Designing an antibody Fv against flagellar protein FlaF

The target is the bacterial flagellar protein FlaF: MGHRAIEAYEAAGKTSGSTRELEAAALFKAARKLEAVRQAWQSPERKEQLRHALRYNQHLWTFFQSELSVPDHEMLTELRVNLLRLSAFVDRRTFEILAASEPDPDHLQILIDINRNVATGLSEKPRTGPR

The starting Fv, numbered sequentially along its heavy (H:) and light (L:) chains, is: VH: QVQLQQSGAELVKPGASVKISCKASGYNVTHTSMNWVKQRPGKGLEWIGQIYFEIGWTNYNGKFKGKATLTADKSSSTAYMQFSSLTSEDSAVYFCARRLLRSTGALDYWGQGTTLTVSS VL: DIQMTQTTSSLSASLGDRVSISCRASQDIDKELNWYQQKPDGTVKLLIHYANRLQSGVPSRFSGSGFGTDYSLTITNLEQEDIATYFCQQSLLVPYTFGAGTKLEIK

Backbone model:
Amino acid sequence: MGHRAIEAYEAAGKTSGSTRELEAAALFKAARKLEAVRQAWQSPERKEQLRHALRYNQHLWTFFQSELSVPDHEMLTELRVNLLRLSAFVDRRTFEILAASEPDPDHLQILIDINRNVATGLSEKPRTGPR
Amino acid sequence: QVQLQQSGAELVKPGASVKISCKASGYNVTHTSMNWVKQRPGKGLEWIGQIYFEIGWTNYNGKFKGKATLTADKSSSTAYMQFSSLTSEDSAVYFCARRLLRSTGALDYWGQGTTLTVSS
Amino acid sequence: DIQMTQTTSSLSASLGDRVSISCRASQDIDKELNWYQQKPDGTVKLLIHYANRLQSGVPSRFSGSGFGTDYSLTITNLEQEDIATYFCQQSLLVPYTFGAGTKLEIK
Repeated sequence: MGHRAIEAYEAAGKTSGSTRELEAAALFKAARKLEAVRQAWQSPERKEQLRHALRYNQHLWTFFQSELSVPDHEMLTELRVNLLRLSAFVDRRTFEILAASEPDPDHLQILIDINRNVATGLSEKPRTGPR
Repeated sequence: QVQLQQSGAELVKPGASVKISCKASGYNVTHTSMNWVKQRPGKGLEWIGQIYFEIGWTNYNGKFKGKATLTADKSSSTAYMQFSSLTSEDSAVYFCARRLLRSTGALDYWGQGTTLTVSS
Repeated sequence: DIQMTQTTSSLSASLGDRVSISCRASQDIDKELNWYQQKPDGTVKLLIHYANRLQSGVPSRFSGSGFGTDYSLTITNLEQEDIATYFCQQSLLVPYTFGAGTKLEIK
């Protein structure tokens, strides 16, 4: 599952403005997968669907983490550090949920929020005025 | 019972800084975000931003970036909003509000509001 | 930013009436639309989230509907306690944004 997000990203190209849109689409897709699991929490398929959605998201963020670890003159150091902090949290939360015998569906919400907000930021042009 | 208790009214001079608190009780604060909303007469409601207690992650309305700073103390279940360089335009009632669990951004519990008056 | 428009700023109705308050978004918000009641004393209460999901403890005479860009809040059998200002809010994308509000008065 996570491999499909990485493959779609790589197939569409690298590091251009159109690449930003593909990155945003992958993040929105990962958020939708996580939300679908939470909304269907009582499903008999929940455990497998949860594992699938979490691993898809984890693989996507592992890919972003490797890209963010290379100095990028187009990205502010503060933004890169913040995104790396978020990627570390995604890894930690994913492990916590996968290891839990009775996972709490409310723990998914911050993962969903991270993906949606980062994706929204990637879809926007850099601002030229105050924010 | 979920409760959000805000600090009391503030009267300050232009150029000052102020810090407003919001103490949460009755739920696990790490499960959702705390949000801040400004209300001026005739201007309606404006979302200022949100903070997640667990990691201090913030999202701001661009209109308030540089004006407001959101922080949180997980151990005391208290969120804070600090203003700098206050002007009369900052006079308003400020609410903290919890995001409804399992929603994108509906705000199900609101504090009582803190009136901030900036006068010369 | 997503603009939220409530074209009616105030509304007068009689006890027992049915009223509807409209809210329009500047783009499709996929039912991520919430309704709030602010009483004259300033207290704020969530009535409805996700366009039509009634919050616990809210009377069933309140209902919400809509999709895409157009949403409405309906109050049936209007009661004196319904005197308030009603706000819509989109929560699809940050910054979350509110309509300007509709003040309901009982004549």

The structures and binding effects described here, however plausible, are computed predictions and not measurements.

The first mutant carries H:p.Trp57Ile in CDR-H2, where the tryptophan rests against target Leu86, Asp113, Ile114 and Asn117. Predicted affinity decreases sharply, and the starting Fv remains the working design. No reliable complex is modelled. Isoleucine is hydrophobic too, but it probably cannot cover the surface that the broad indole ring spans.

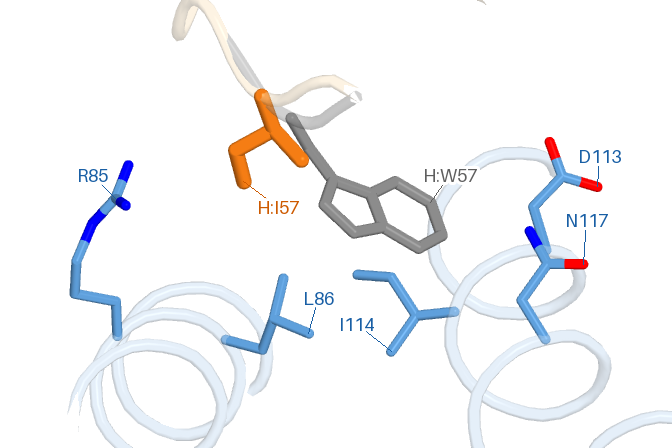
H:p.Trp57Ile is overlaid on the starting pose, with the old side chain gray, the new one orange, and target residues including Leu86, Ile114 and Asn117 blue. In every panel, a dashed line is a polar contact in that particular model; the description keeps to bonds found in a majority of the models.

The next mutant pairs H:p.His31Tyr in CDR-H1 with H:p.Leu100Val in CDR-H3. The histidine only grazes target Asp104, Asp106 and His107, and the leucine has no lasting target contact. Predicted affinity increases, and both replacements enter the working design. H:Tyr31 lies against target Arg93 and His107, while H:Val100 stays out of the interface. Elsewhere, H:Trp57 reaches target Ile110, H:Asn59 hydrogen-bonds to target Asn117 and L:Glu32 forms a salt bridge with target Arg116, although H:Ile55 loses its backbone hydrogen bond to target Arg85. The larger ring of H:Tyr31 is a plausible cause, but the valine could contribute through loop shape.

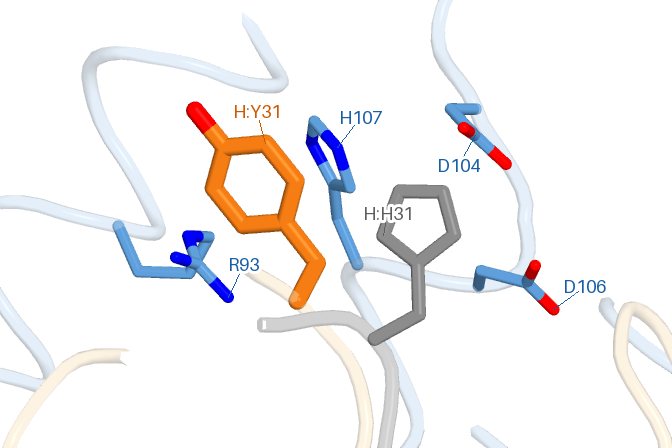
H:p.His31Tyr is shown beside target Arg93, Asp104, Asp106 and His107.

H:p.Tyr52Pro replaces a CDR-H2 tyrosine that sits against target Ile110 and Asp113 and hydrogen-bonds to the latter. The result is a large decrease in predicted affinity, so the tyrosine stays. The mutant has no dependable binding pose. Proline offers neither the aromatic ring nor the hydroxyl, and it may also distort the loop.

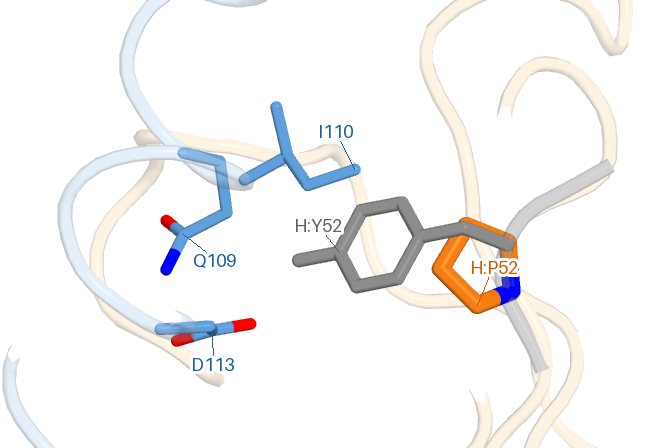
H:p.Tyr52Pro is overlaid on the working design's pose near target Gln109, Ile110 and Asp113.

Another mutant combines H:p.Tyr52Phe, H:p.Thr104Ser, H:p.Gly105Pro and L:p.Glu32Ser. The tyrosine bonds to target Asp113. In CDR-H3, the threonine brushes target Glu35, Arg38 and Gln39, and the glycine brushes target Gln109. The CDR-L1 glutamate pairs with target Arg116 but lies near the like-charged target Glu35. Predicted affinity decreases steeply, and nothing is kept. With no trustworthy pose, the lost hydroxyl, the lost salt bridge and a stiffened CDR-H3 all remain possible causes.

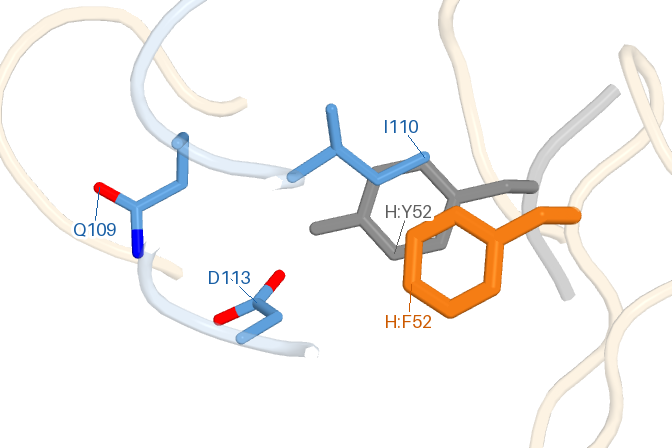
H:p.Tyr52Phe appears with target Gln109, Ile110 and Asp113.

H:p.Tyr52Phe is then tried with H:p.Leu101Pro, L:p.Leu92Ile and L:p.Val94Leu. Besides the tyrosine's contacts, this involves H:Leu101 of CDR-H3, which leans on target Asp106. In CDR-L3, L:Leu92 just reaches target Arg116 and L:Val94 meets target Asn117. Again predicted affinity decreases greatly, and the working design stands. No credible complex emerges. The missing hydroxyl is shared with the previous mutant, but so is the introduction of a proline into CDR-H3, and either could be responsible.

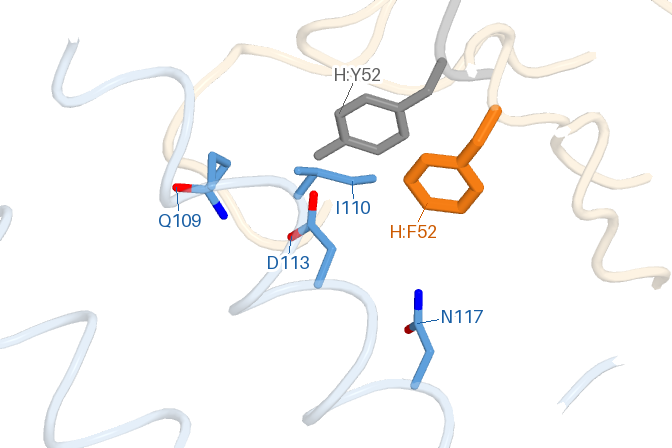
H:p.Tyr52Phe is drawn with target Gln109, Ile110, Asp113 and Asn117.

H:p.Trp57Met changes only the tryptophan, which now covers target Leu86, Ile110, Asp113, Ile114 and Asn117. Predicted affinity decreases sharply, and the replacement is dropped. The model cannot place this Fv with confidence. A flexible hydrophobic chain seems a poor substitute for a wide, rigid ring on this helical surface.

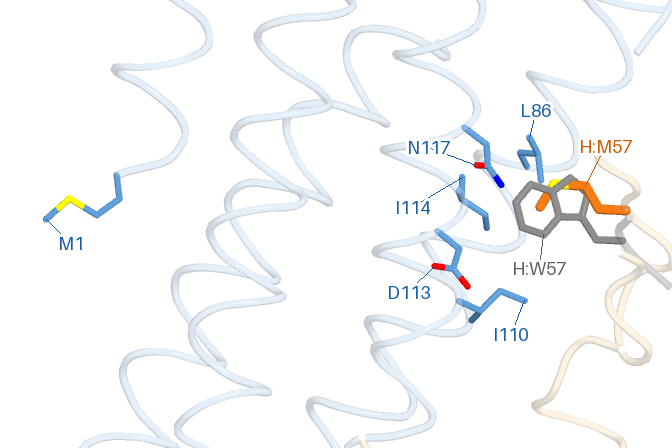
H:p.Trp57Met is shown among target Leu86, Ile110, Asp113, Ile114 and Asn117.

H:p.Trp57His and L:p.Glu32Tyr together alter the same tryptophan and the glutamate that pairs with target Arg116. A large decrease in predicted affinity leaves the working design as it is. The binding pose is uncertain. Histidine is aromatic but smaller and more polar than tryptophan, so it probably suits the leucine and isoleucines poorly, and losing the salt bridge may add to the cost.

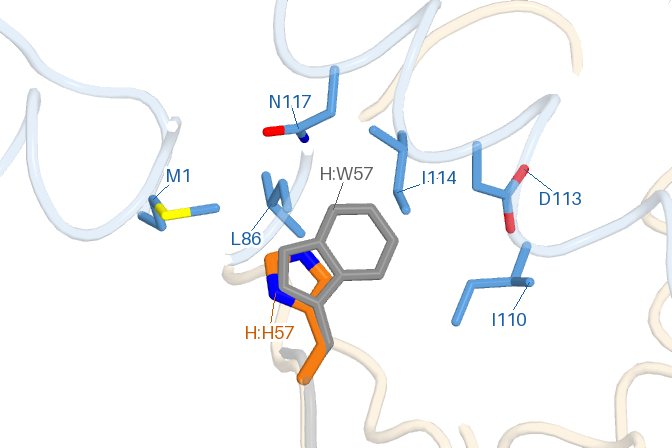
H:p.Trp57His is overlaid on the working design's pose by target Leu86, Ile110 and Ile114.

H:p.Trp57Leu comes with L:p.Val94Thr, and both old residues touch target Asn117. Predicted affinity decreases by a wide margin, and neither is adopted. There is no reliable pose to inspect. The threonine's effect cannot be separated out, but the result fits the earlier signs that the tryptophan's patch needs a large ring.

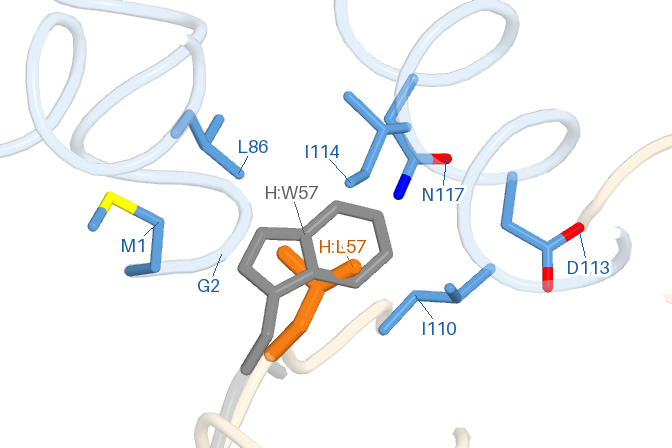
H:p.Trp57Leu appears near target Leu86, Ile110, Ile114 and Asn117.

A mutant in CDR-H3 and CDR-L3 carries H:p.Leu101Met, H:p.Ser103Pro, L:p.Leu93Ile and L:p.Tyr96Ala. H:Leu101 contacts target Asp106, the H:Ser103 backbone hydrogen-bonds to target Arg38, L:Leu93 rests on target Phe28, and L:Tyr96 skims target Asp113. Predicted affinity decreases steeply, so the set is discarded. No convincing complex is found. Proline may bend CDR-H3 away from the target, or alanine may leave a cavity where the ring was.

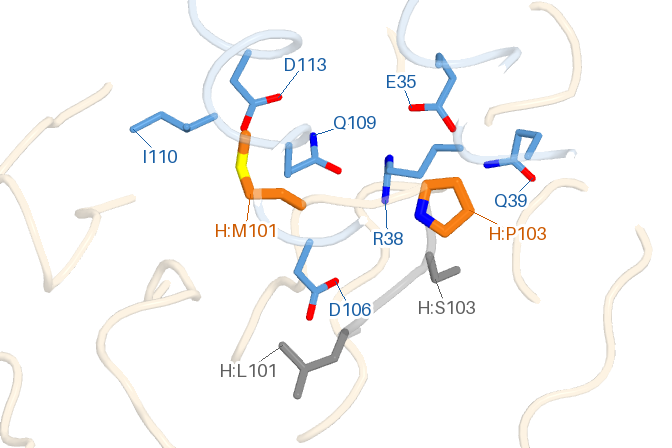
H:p.Leu101Met and H:p.Ser103Pro are overlaid on the working design's pose near target Arg38, Gln39 and Asp106.

The heavy chain next takes H:p.Thr58Asp, H:p.Arg102Trp, H:p.Ser103Thr and H:p.Gly105Tyr. H:Thr58 in CDR-H2 has no persistent target contact, whereas H:Arg102 makes a salt bridge to target Asp104 and a backbone hydrogen bond to target Asp106. The serine bonds to target Arg38, and the glycine grazes target Gln109. The decrease in predicted affinity is large, and none is carried forward. The pose is unresolved, though two bulky aromatics could well crowd CDR-H3.

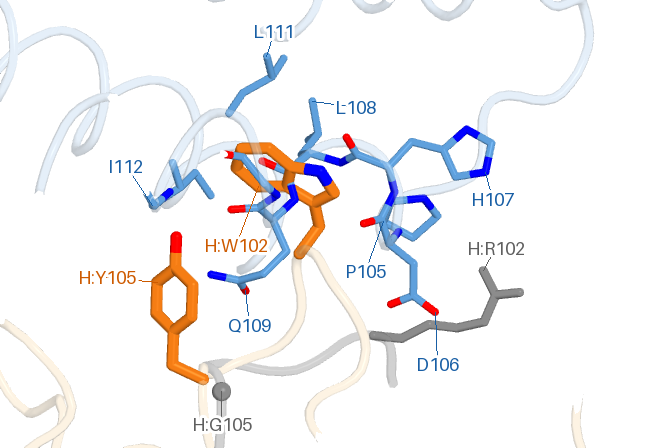
H:p.Arg102Trp and H:p.Gly105Tyr are overlaid on the working design's pose along target Pro105 to Asp113.

H:p.Tyr52Phe with L:p.Tyr50Phe removes just two hydroxyls. H:Tyr52 hydrogen-bonds to target Asp113, while L:Tyr50 in CDR-L2 lies against target Gln39. Predicted affinity decreases sharply, and both tyrosines stay. No dependable pose results. The bond to target Asp113 is the likelier loss, since every mutant with H:Phe52 fares similarly, although that replacement is not tested alone.

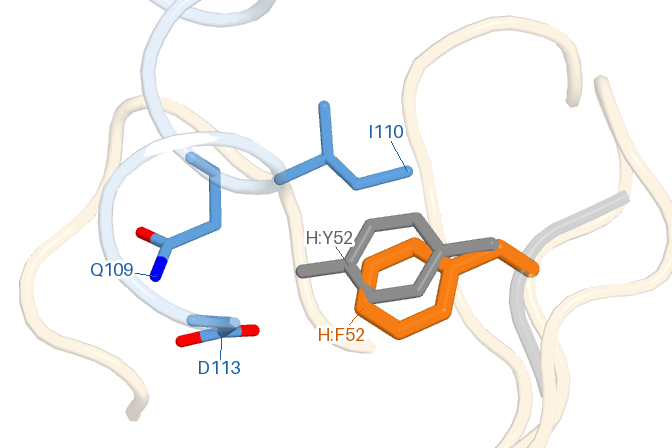
H:p.Tyr52Phe is overlaid on the working design's pose beside target Gln109, Ile110 and Asp113.

H:p.Arg102His and H:p.Thr104Phe replace the arginine that engages target Asp104 and Asp106 and the threonine that brushes target Glu35, Arg38 and Gln39. Predicted affinity is essentially unchanged, and the working design is retained. H:His102 lacks the salt bridge but keeps the backbone bond to target Asp106, adding packing and another hydrogen bond there. H:Phe104 lies on target Arg38 and Gln39. H:Leu101 reaches target Leu108, L:Glu32 pairs with target Arg38, and L:Tyr50 gains a hydrogen bond to target Gln39 as L:Arg53 loses one. Gains and losses may roughly cancel.

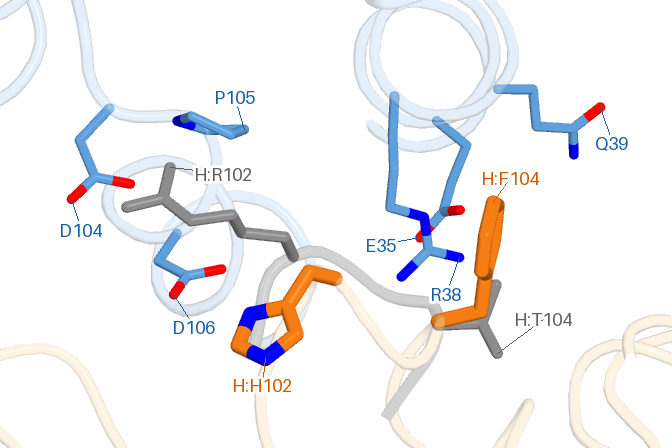
H:p.Arg102His and H:p.Thr104Phe are shown with target Arg38, Gln39, Asp104 and Asp106.

H:p.Tyr31Ser, H:p.Trp57Met, H:p.Ser103Lys and L:p.Ser91Gln are made together. The tyrosine contacts target Arg93 and His107, the tryptophan covers the patch around target Ile114, H:Ser103 bonds to target Arg38, and L:Ser91 in CDR-L3 lightly touches target Arg116. Predicted affinity decreases greatly, and the mutant is set aside. It yields no trustworthy complex. H:Met57 has a similar effect by itself and may suffice as an explanation, so little is learned about the others.

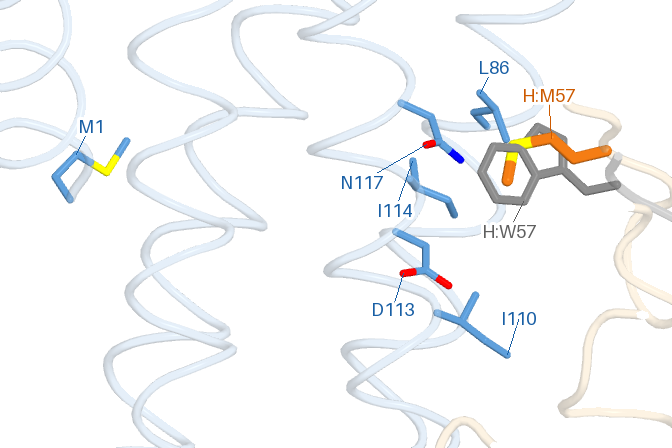
H:p.Trp57Met is drawn against target Leu86, Ile110, Ile114 and Asn117.

H:p.Leu101Ser replaces the CDR-H3 leucine that leans on target Asp106. Predicted affinity increases, and this becomes the working design. H:Ser101 still contacts that aspartate and adds a hydrogen bond to the backbone of target Pro105. A small hydroxyl side chain probably suits this polar spot better than a hydrocarbon does.

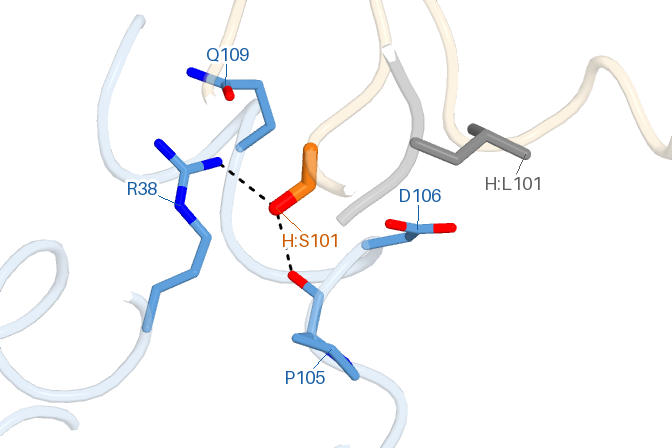
H:p.Leu101Ser is shown near target Arg38, Pro105, Asp106 and Gln109, with the earlier Fv overlaid on the mutant's pose.

The next mutant combines H:p.Arg102Ser, H:p.Thr104Ser, L:p.Asp30Glu and L:p.Tyr96Phe. The arginine now directs both its salt bridge and its backbone bond to target Asp106, and the threonine skims target Arg38, Gln39 and Gln109. L:Asp30 in CDR-L1 has no stable target contact, and L:Tyr96 grazes target Asp113. Predicted affinity increases, and all are kept. H:Ser104 hydrogen-bonds to target Gln39 and, through its backbone, to target Arg38, while L:Glu30 forms a salt bridge with target Arg32. H:Ser102 only brushes target Asp106, and L:Phe96 makes no lasting contact. Elsewhere, H:Gln50 bonds to target Asp113, H:Tyr52 meets target Gln109 and H:Ser101 settles against target Pro105. H:Asn59 loses its bond to target Asn117, and H:Arg99 no longer sits near the like-charged target Arg116. Glutamate's longer reach and a slimmer CDR-H3 may both help, but their shares are unknown.

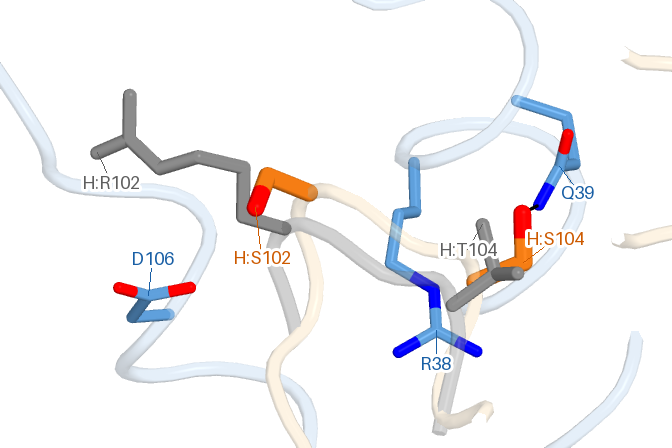
H:p.Thr104Ser and H:p.Arg102Ser appear with target Arg38, Gln39 and Asp106.

This mutant is the best design overall, with a confidently modelled interface and a large increase in predicted affinity over the start. It carries H:p.His31Tyr, H:p.Leu100Val, H:p.Leu101Ser, H:p.Arg102Ser, H:p.Thr104Ser, L:p.Asp30Glu and L:p.Tyr96Phe.

Its sequence is: VH: QVQLQQSGAELVKPGASVKISCKASGYNVTYTSMNWVKQRPGKGLEWIGQIYFEIGWTNYNGKFKGKATLTADKSSSTAYMQFSSLTSEDSAVYFCARRVSSSSGALDYWGQGTTLTVSS VL: DIQMTQTTSSLSASLGDRVSISCRASQDIEKELNWYQQKPDGTVKLLIHYANRLQSGVPSRFSGSGFGTDYSLTITNLEQEDIATYFCQQSLLVPFTFGAGTKLEIK

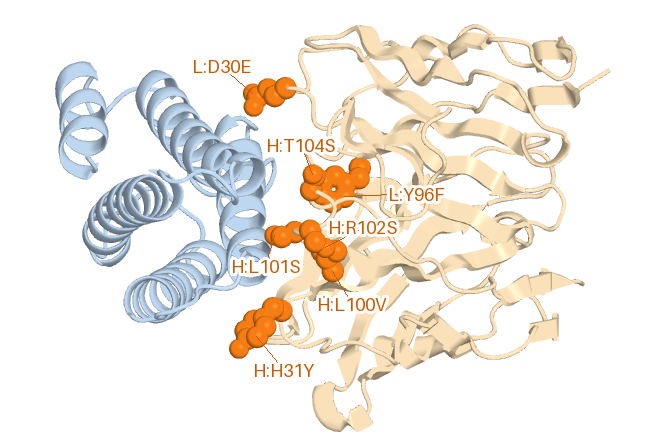
The whole final complex shows FlaF in pale blue and the Fv in pale orange, with side chains that differ from the start as orange spheres.

Against FlaF, the predictions favor an aromatic core in CDR-H2: the large ring of H:Trp57 over target Leu86, Ile110 and Ile114, and H:Tyr52 with its hydroxyl on target Asp113, which H:Gln50 and H:Arg99 also engage. Nearby, they favor an aromatic H:Tyr31 against target Arg93 and His107. H:Glu54 pairs with target Arg92 and Arg93, and H:Ile55 rests on target Phe89, though neither is varied. In CDR-H3 they favor a small polar H:Ser101 and, less certainly, H:Ser104, near target Arg38, Gln39 and Pro105. On the light chain, the favored design sets acidic L:Glu30 and L:Glu32 opposite target Arg32 and Arg116. The predictions argue against shrinking H:Trp57 or removing the hydroxyl of H:Tyr52. Prolines in CDR-H3 also look risky, although that evidence comes only from combined replacements.